# A helical minibinder against an Aha1-like domain

A tyrosine on one of the target's helices stands out at this site, because two helices of the starting binder meet around it. The target is an Activator of Hsp90 ATPase homologue 1/2-like C-terminal domain-containing protein from Bacillales, and the binder is an 80-residue minibinder.

Target sequence: MAHLSLEFQFESSIEKVWHALTNSDMLAKWVMENDFKPIVGHKCQFRNEQINLVVNCEVLVVEEPYKLSYTWVGGPINTVVTWTLKQEGDITYLHLEQTGFEQEDYAFKGAKYGWTDKVNELKKALEEV

Starting binder: QMNRNELIVALNYAVGYISYLLREFKDEDSPKYKELQKMHKEVKSFLENGKKMTTEELLEMLEKAEDFIEDAEAFEEFFQ

Predicted structure:
Amino acid sequence: MAHLSLEFQFESSIEKVWHALTNSDMLAKWVMENDFKPIVGHKCQFRNEQINLVVNCEVLVVEEPYKLSYTWVGGPINTVVTWTLKQEGDITYLHLEQTGFEQEDYAFKGAKYGWTDKVNELKKALEEV
Amino acid sequence: QMNRNELIVALNYAVGYISYLLREFKDEDSPKYKELQKMHKEVKSFLENGKKMTTEELLEMLEKAEDFIEDAEAFEEFFQ
């Protein structure tokens, strides 16, 4: 089993970052179109209609504003995504863990660089507000 | 066997990783870089037309991309 771990820093407040992780309209801007709700047990999908891509999710943990976790299931991926937040002074730290990869293959690496690109776009968007 | 959605998700991850390989490649004039560009365009264009593709065609493209990635990872041009 391989698991992915990434860390990011934001100059935005923990509340702004939490909103970006949990609000469906915000997630649609930096992740994908979705029907996400931060409610334990809620089942939802992230979708790219242009290419018929669907990822299935079930929300596992919601500890606002510190921890959010859900399943992330599609294709070669049967994983759990966990976001954790910590604010120290003017900096919000965001940690991503994604577990359940069988090995560090192209799907693991694709997820690593995909999340890196997505979160960097989010950082730009939040800094412009 | 993988269904259509699973094949599409797998191809999308393959496109993402090939995009990363293109960014890390040192010699953009080499034949291998041009092969990476061609594969990236091929898989990406294929995904954009995925609604028109059969499950067999999706699987065939995925196997092609996987084989290409495996060969590309062995190529030392990615290292400084």

All structures and binding outcomes here are computed, not measured. Each step makes one or more replacements in the baseline, meaning the best binder so far.

## The surface around target Y106

The first step, E66→D, is predicted to bind more loosely than the baseline. From helix 3, binder E66 rests against that tyrosine, Y106, and hydrogen-bonds to it. Aspartate is a carbon shorter and may not reach, but the variant cannot be placed reliably, so this is conjecture.

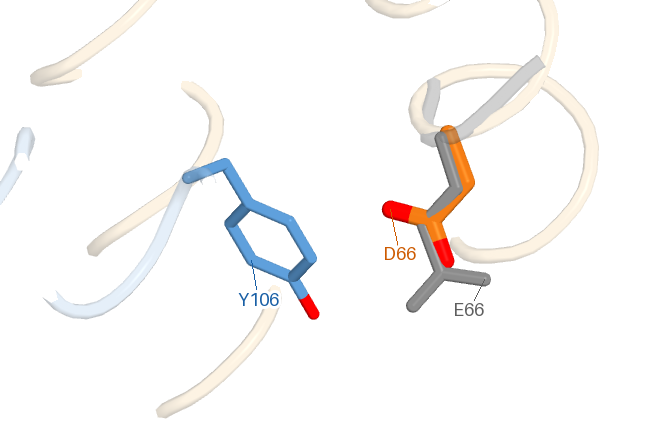
E66→D beside target Y106, with the variant laid onto the earlier pose (old side chain gray, new orange, target blue). Dashes in these pictures mark polar contacts in a single prediction; the discussion ignores those that don't recur across predictions.

Next come A14→G and Y17→V in helix 1, with much looser binding expected. Both original residues touch target Y106, and Y17 also hydrogen-bonds to target K109. The variant has no dependable bound arrangement. Glycine and valine may both weaken the helix, and their effects cannot be separated.

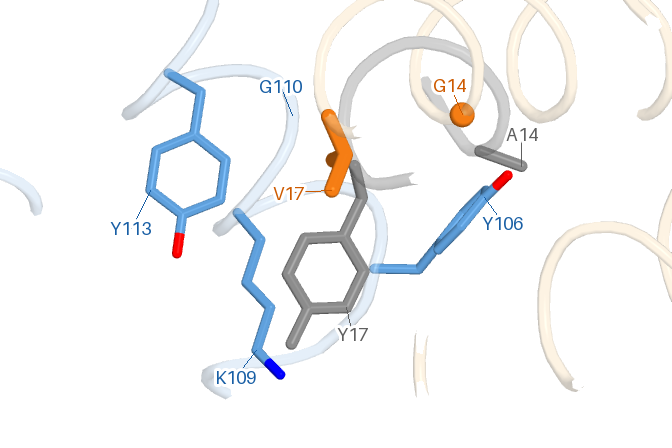
Y17→V and A14→G with target Y106, K109, G110 and Y113.

The Y13→I variant performs worse than the baseline in the prediction. Binder Y13 hydrogen-bonds to target W72 and lies against I77, Y106, A107, G110 and A111. Isoleucine gains P76 but loses W72, G110 and A111, and binder Y17 loses its hydrogen bond to K109. Branching close to the backbone may fit poorly here.

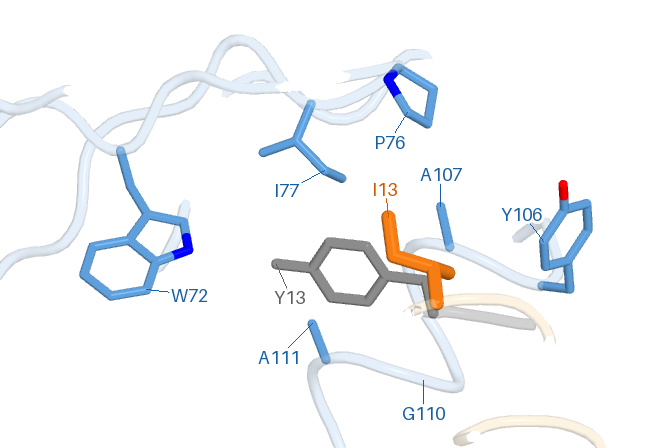
Y13→I among target W72, P76, I77, Y106, A107, G110 and A111.

With Y13→L, predicted binding is tighter, and this becomes the baseline. Leucine also gives up target W72 and gains P76, but it leaves I77 and keeps G110 and A111. Since leucine and isoleucine are isomers, nonpolar shape appears to matter more than the tyrosine's hydrogen bond.

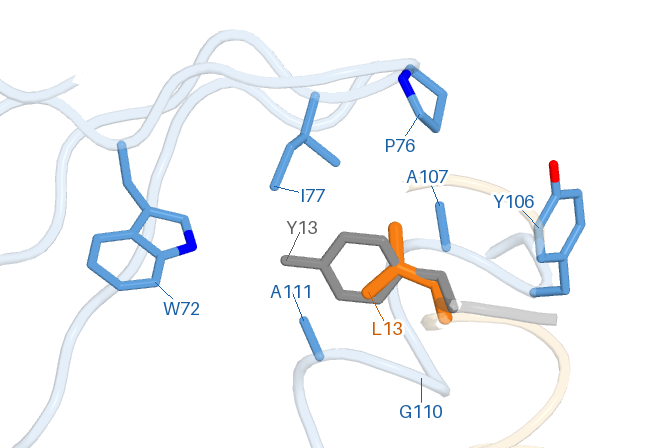
Y13→L among target W72, P76, I77, Y106, A107, G110 and A111.

## Along the target helix, K109 to G114

For G16→N, expect tighter binding than the baseline, so it is carried forward. Binder G16 has no lasting contact, whereas asparagine hydrogen-bonds to the backbone of target G110 and sits over G110 and G114. These glycines leave their backbone accessible, which plausibly suits a small polar side chain.

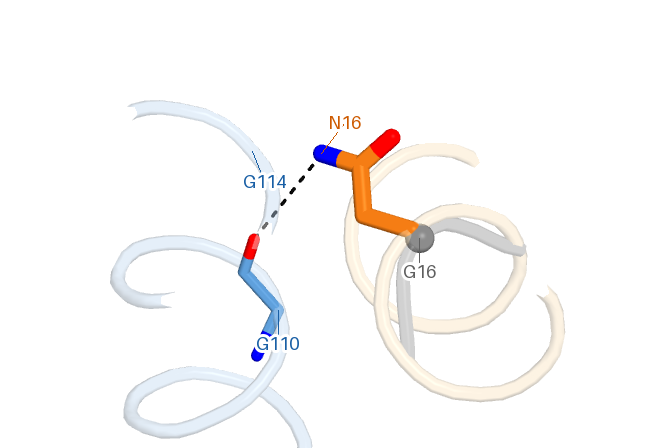
G16→N with target G110 and G114.

The variant with Y20→H and E66→V performs better in the model, and both replacements join the baseline. Binder Y20 at this point only leans on target Y113, while histidine adds a hydrogen bond to it. Valine keeps the glutamate's contact with target Y106 without putting a charge beside the ring. Either could account for the gain.

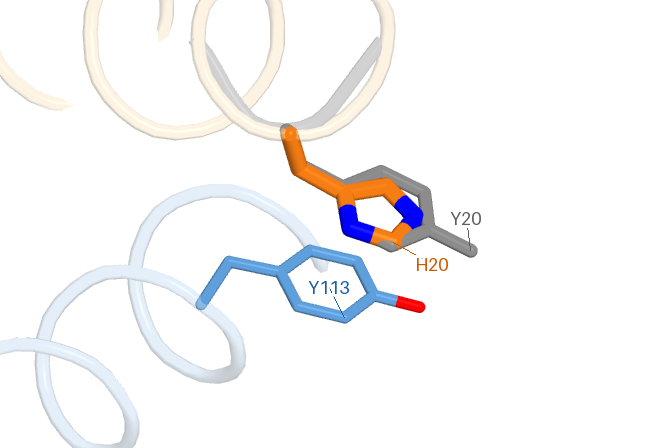
Y20→H beside target Y113.

Y17→E is predicted to bind far more loosely than the baseline. Glutamate still touches target K109 and Y113, but the hydrogen bond to K109 disappears. A nearby lysine does not guarantee a salt bridge, and the shorter side chain may leave its charge poorly compensated.

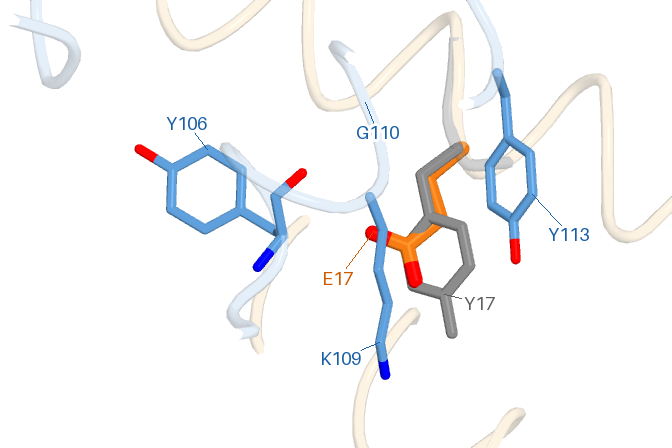
Y17→E with target Y106, K109, G110 and Y113.

## The target loop at E49 to I51

Consider K51→R in helix 2, probably indistinguishable from the baseline in computed binding. Binder K51 grazes target E49 and Q50, while arginine hydrogen-bonds to the E49 backbone. A bond at the rim may gain little over bonding to water. The lysine stays.

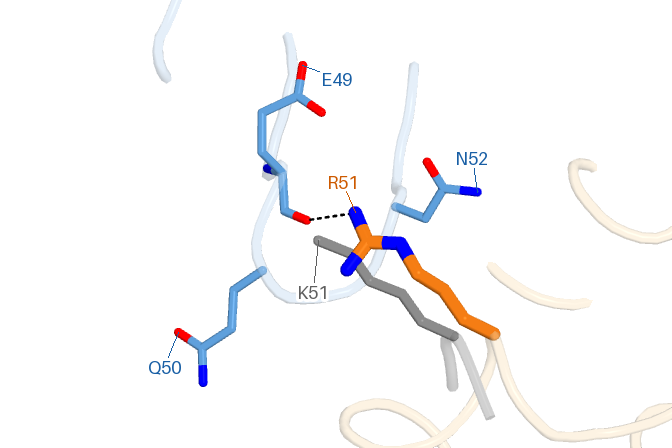
K51→R near target E49, Q50 and N52.

Combining E48→Y with K51→R gives modelled performance on par with the baseline. Tyrosine turns the glutamate's faint contact with target Q50 and I51 into closer packing, and arginine hydrogen-bonds to target N52 and the E49 backbone. The added contacts bring no clear benefit, and neither replacement is kept.

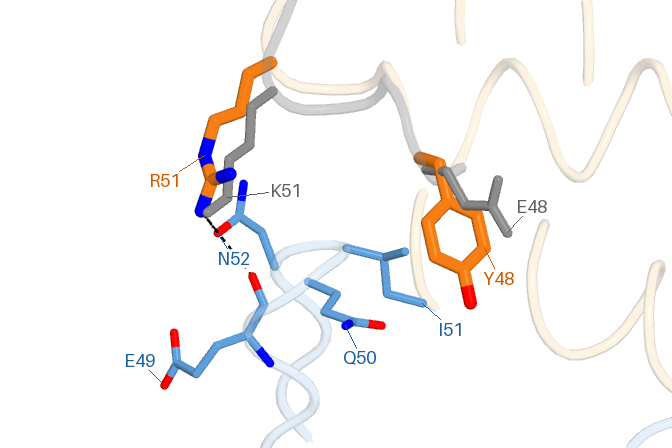
K51→R and E48→Y with target E49, Q50, I51 and N52.

## Between the target's strands and helix

Together, N5→L and A10→F give much looser predicted binding. Leucine cannot make the asparagine's hydrogen bond to the target V54 backbone, and only brushes N52. Phenylalanine adds target A107 to the alanine's contacts with P76 and Y106. Binder E6 and I69 gain contacts, but V9 loses target G75 and L13 loses P76. The missing bond, crowding by the ring, or both may be responsible.

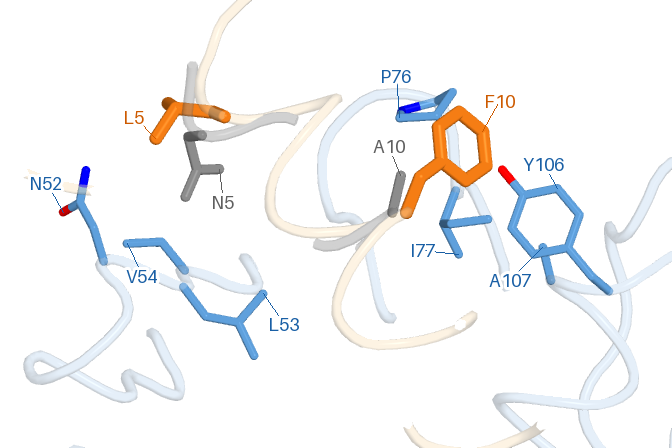
A10→F and N5→L with target N52, V54, P76, Y106 and A107.

For I8→V with E48→Y, expect binding much like that of the baseline, which stands. Valine keeps the isoleucine's contact with target L53 and trades N52 for I51, while tyrosine again settles against Q50 and I51. A smaller nonpolar residue seems tolerable at position 8, at least in this pairing.

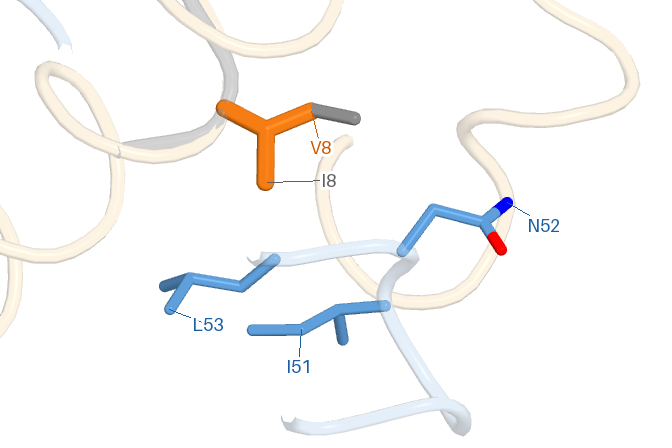
I8→V with target I51, N52 and L53.

The Y17→F variant fares worse than the baseline in the prediction. The ring still meets target K109 and Y113 and adds Y106, but without the hydroxyl it cannot hydrogen-bond to K109. This suggests that the hydroxyl contributes something packing cannot supply.

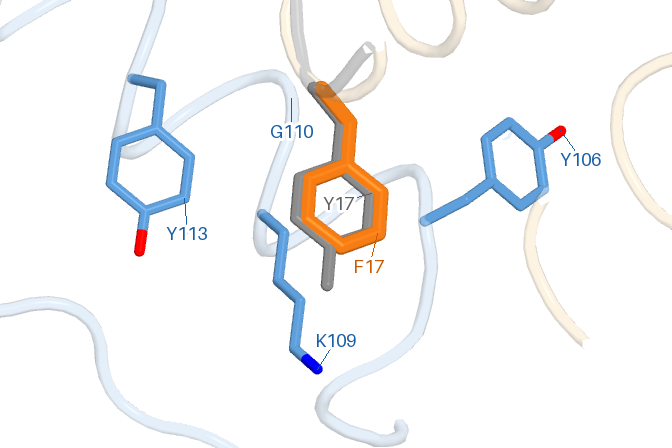
Y17→F with target Y106, K109, G110 and Y113.

## The binder's periphery

G50→S is predicted to be on par with the baseline and is not kept. Binder G50 makes no consistent contact, while serine hydrogen-bonds to the backbone of target I51. Competition from water may again offset the new bond.

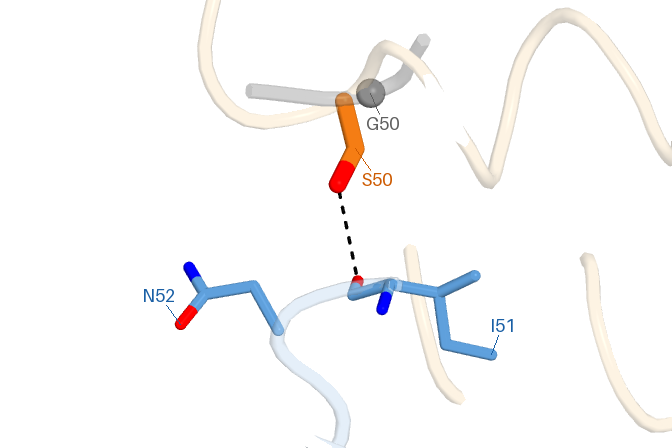
G50→S beside target I51 and N52.

Now take E48→Y alone, with computed binding probably no different from the baseline. Tyrosine lies against target Q50 and I51, which glutamate hardly reaches. The result agrees with both paired steps, and the glutamate stays.

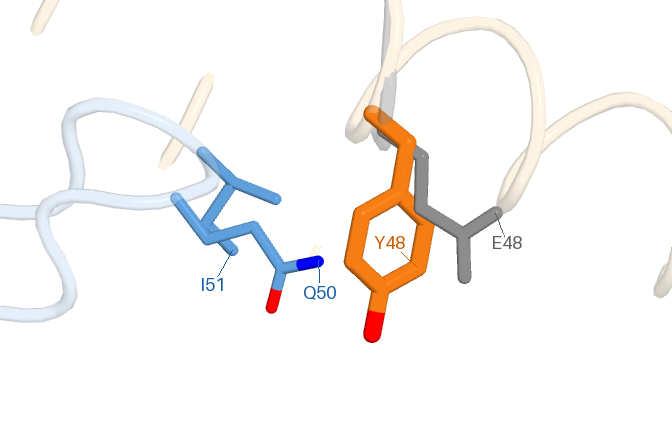
E48→Y beside target Q50 and I51.

The F78→Y variant performs about as well as the baseline in the model and is set aside. Neither ring engages the target steadily from the end of helix 3, so the added hydroxyl presumably has nothing to bind there.

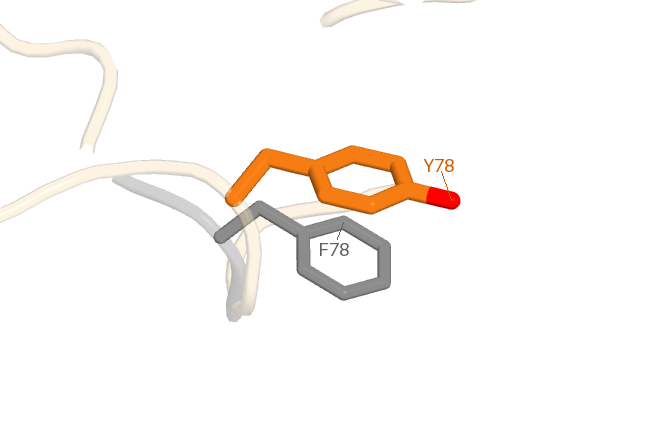
F78→Y, with no target residue close enough to draw.

With M2→Y and L47→N, predicted binding is looser. Binder M2 skims target P76 and L47 skims I51. Afterwards, tyrosine presses on P76, N47 makes a backbone hydrogen bond with target Q50, and binder I8, V9 and F46 gain contacts. These gains do not explain the loss, though removing leucine might weaken the binder's own packing.

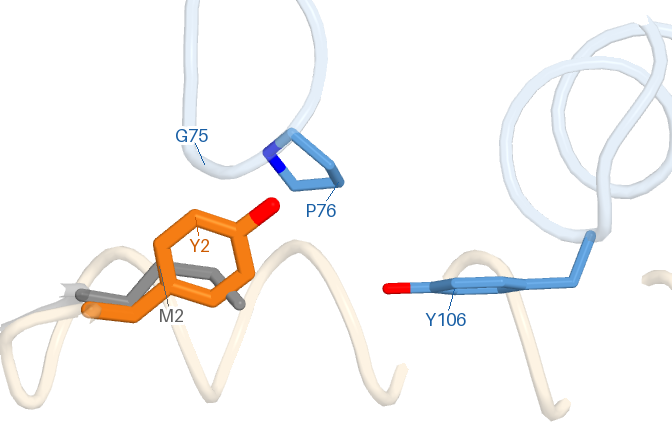
M2→Y with target G75, P76 and Y106.

## Helix 1 opposite target K109 and G75

For Y17→S, expect looser binding than the baseline. Serine only brushes target Y106, K109 and G110, losing the K109 hydrogen bond and the Y113 contact, although binder E73 now packs against K109. A hydroxyl apparently needs the ring's reach to be useful here.

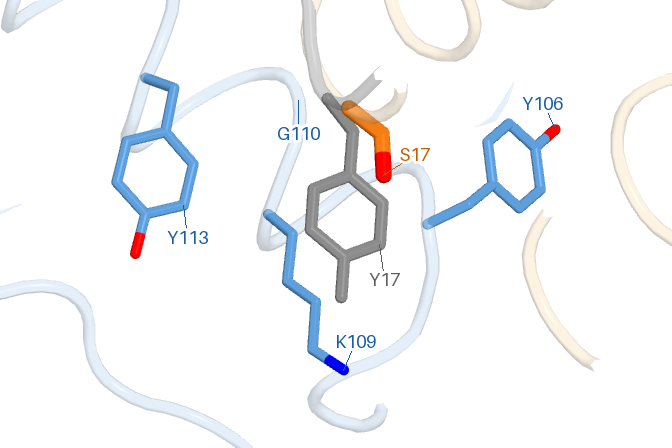
Y17→S with target Y106, K109, G110 and Y113.

The E6→W variant is modelled to perform on par with the baseline and is not adopted. Binder E6 rests on target G75, and tryptophan adds a hydrogen bond to that residue's backbone and contact with P76. The contacts do not explain why this brings no gain.

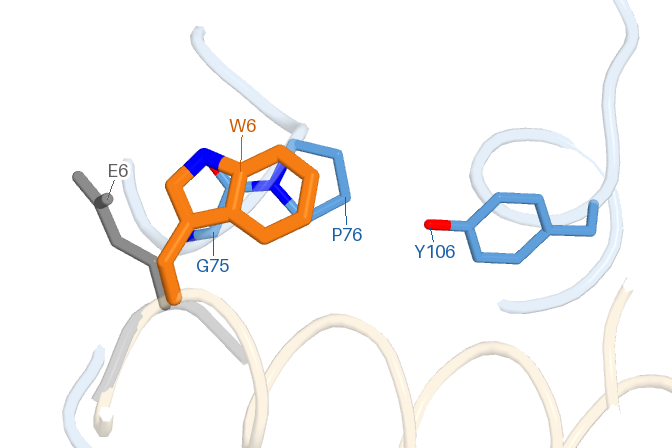
E6→W with target G75, P76 and Y106.

## The whole interface

The best design carries Y13→L, G16→N, Y20→H and E66→V. It is predicted to bind far better than the starting design, with a confidently modelled interface.

Final binder: QMNRNELIVALNLAVNYISHLLREFKDEDSPKYKELQKMHKEVKSFLENGKKMTTEELLEMLEKAVDFIEDAEAFEEFFQ

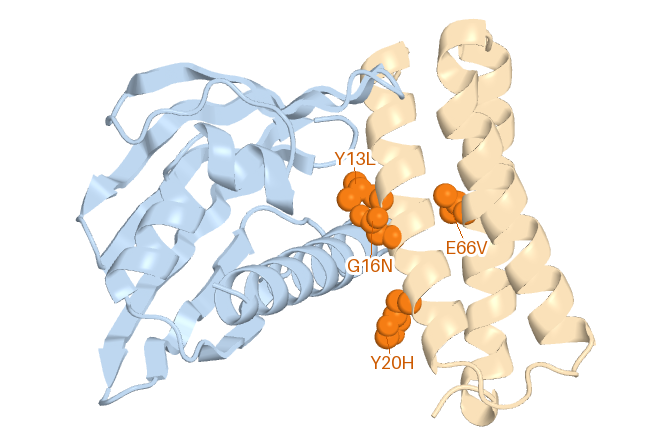
The final complex, with the target pale blue, the binder pale orange and the side chains that differ from the start as orange spheres.

The predictions favor a binder whose helix 1 fits closely along the target helix from Y106 to D117. They prefer leucine at binder position 13 against target P76, A107, G110 and A111, and asparagine at 16 for the G110 backbone. Position 17 is best served by tyrosine, whose ring and hydroxyl both engage target K109. Histidine at 20 and valine at 66, facing target Y113 and Y106, are favored as a pair. The model also retains binder N5's hydrogen bond to the V54 backbone and salt bridges from binder R23 and E73 to target D117 and K109, though no step isolates these.

The predictions argue against isoleucine at 13, aspartate at 66, and glutamate, phenylalanine or serine at 17. They also disfavor A14→G with Y17→V, N5→L with A10→F, and M2→Y with L47→N. Extra contacts with the target loops at E49 to I51 and G75 to P76 bring no predicted gain in the steps aimed there by position, so shape and well-placed hydrogen bonds along the target helix come first.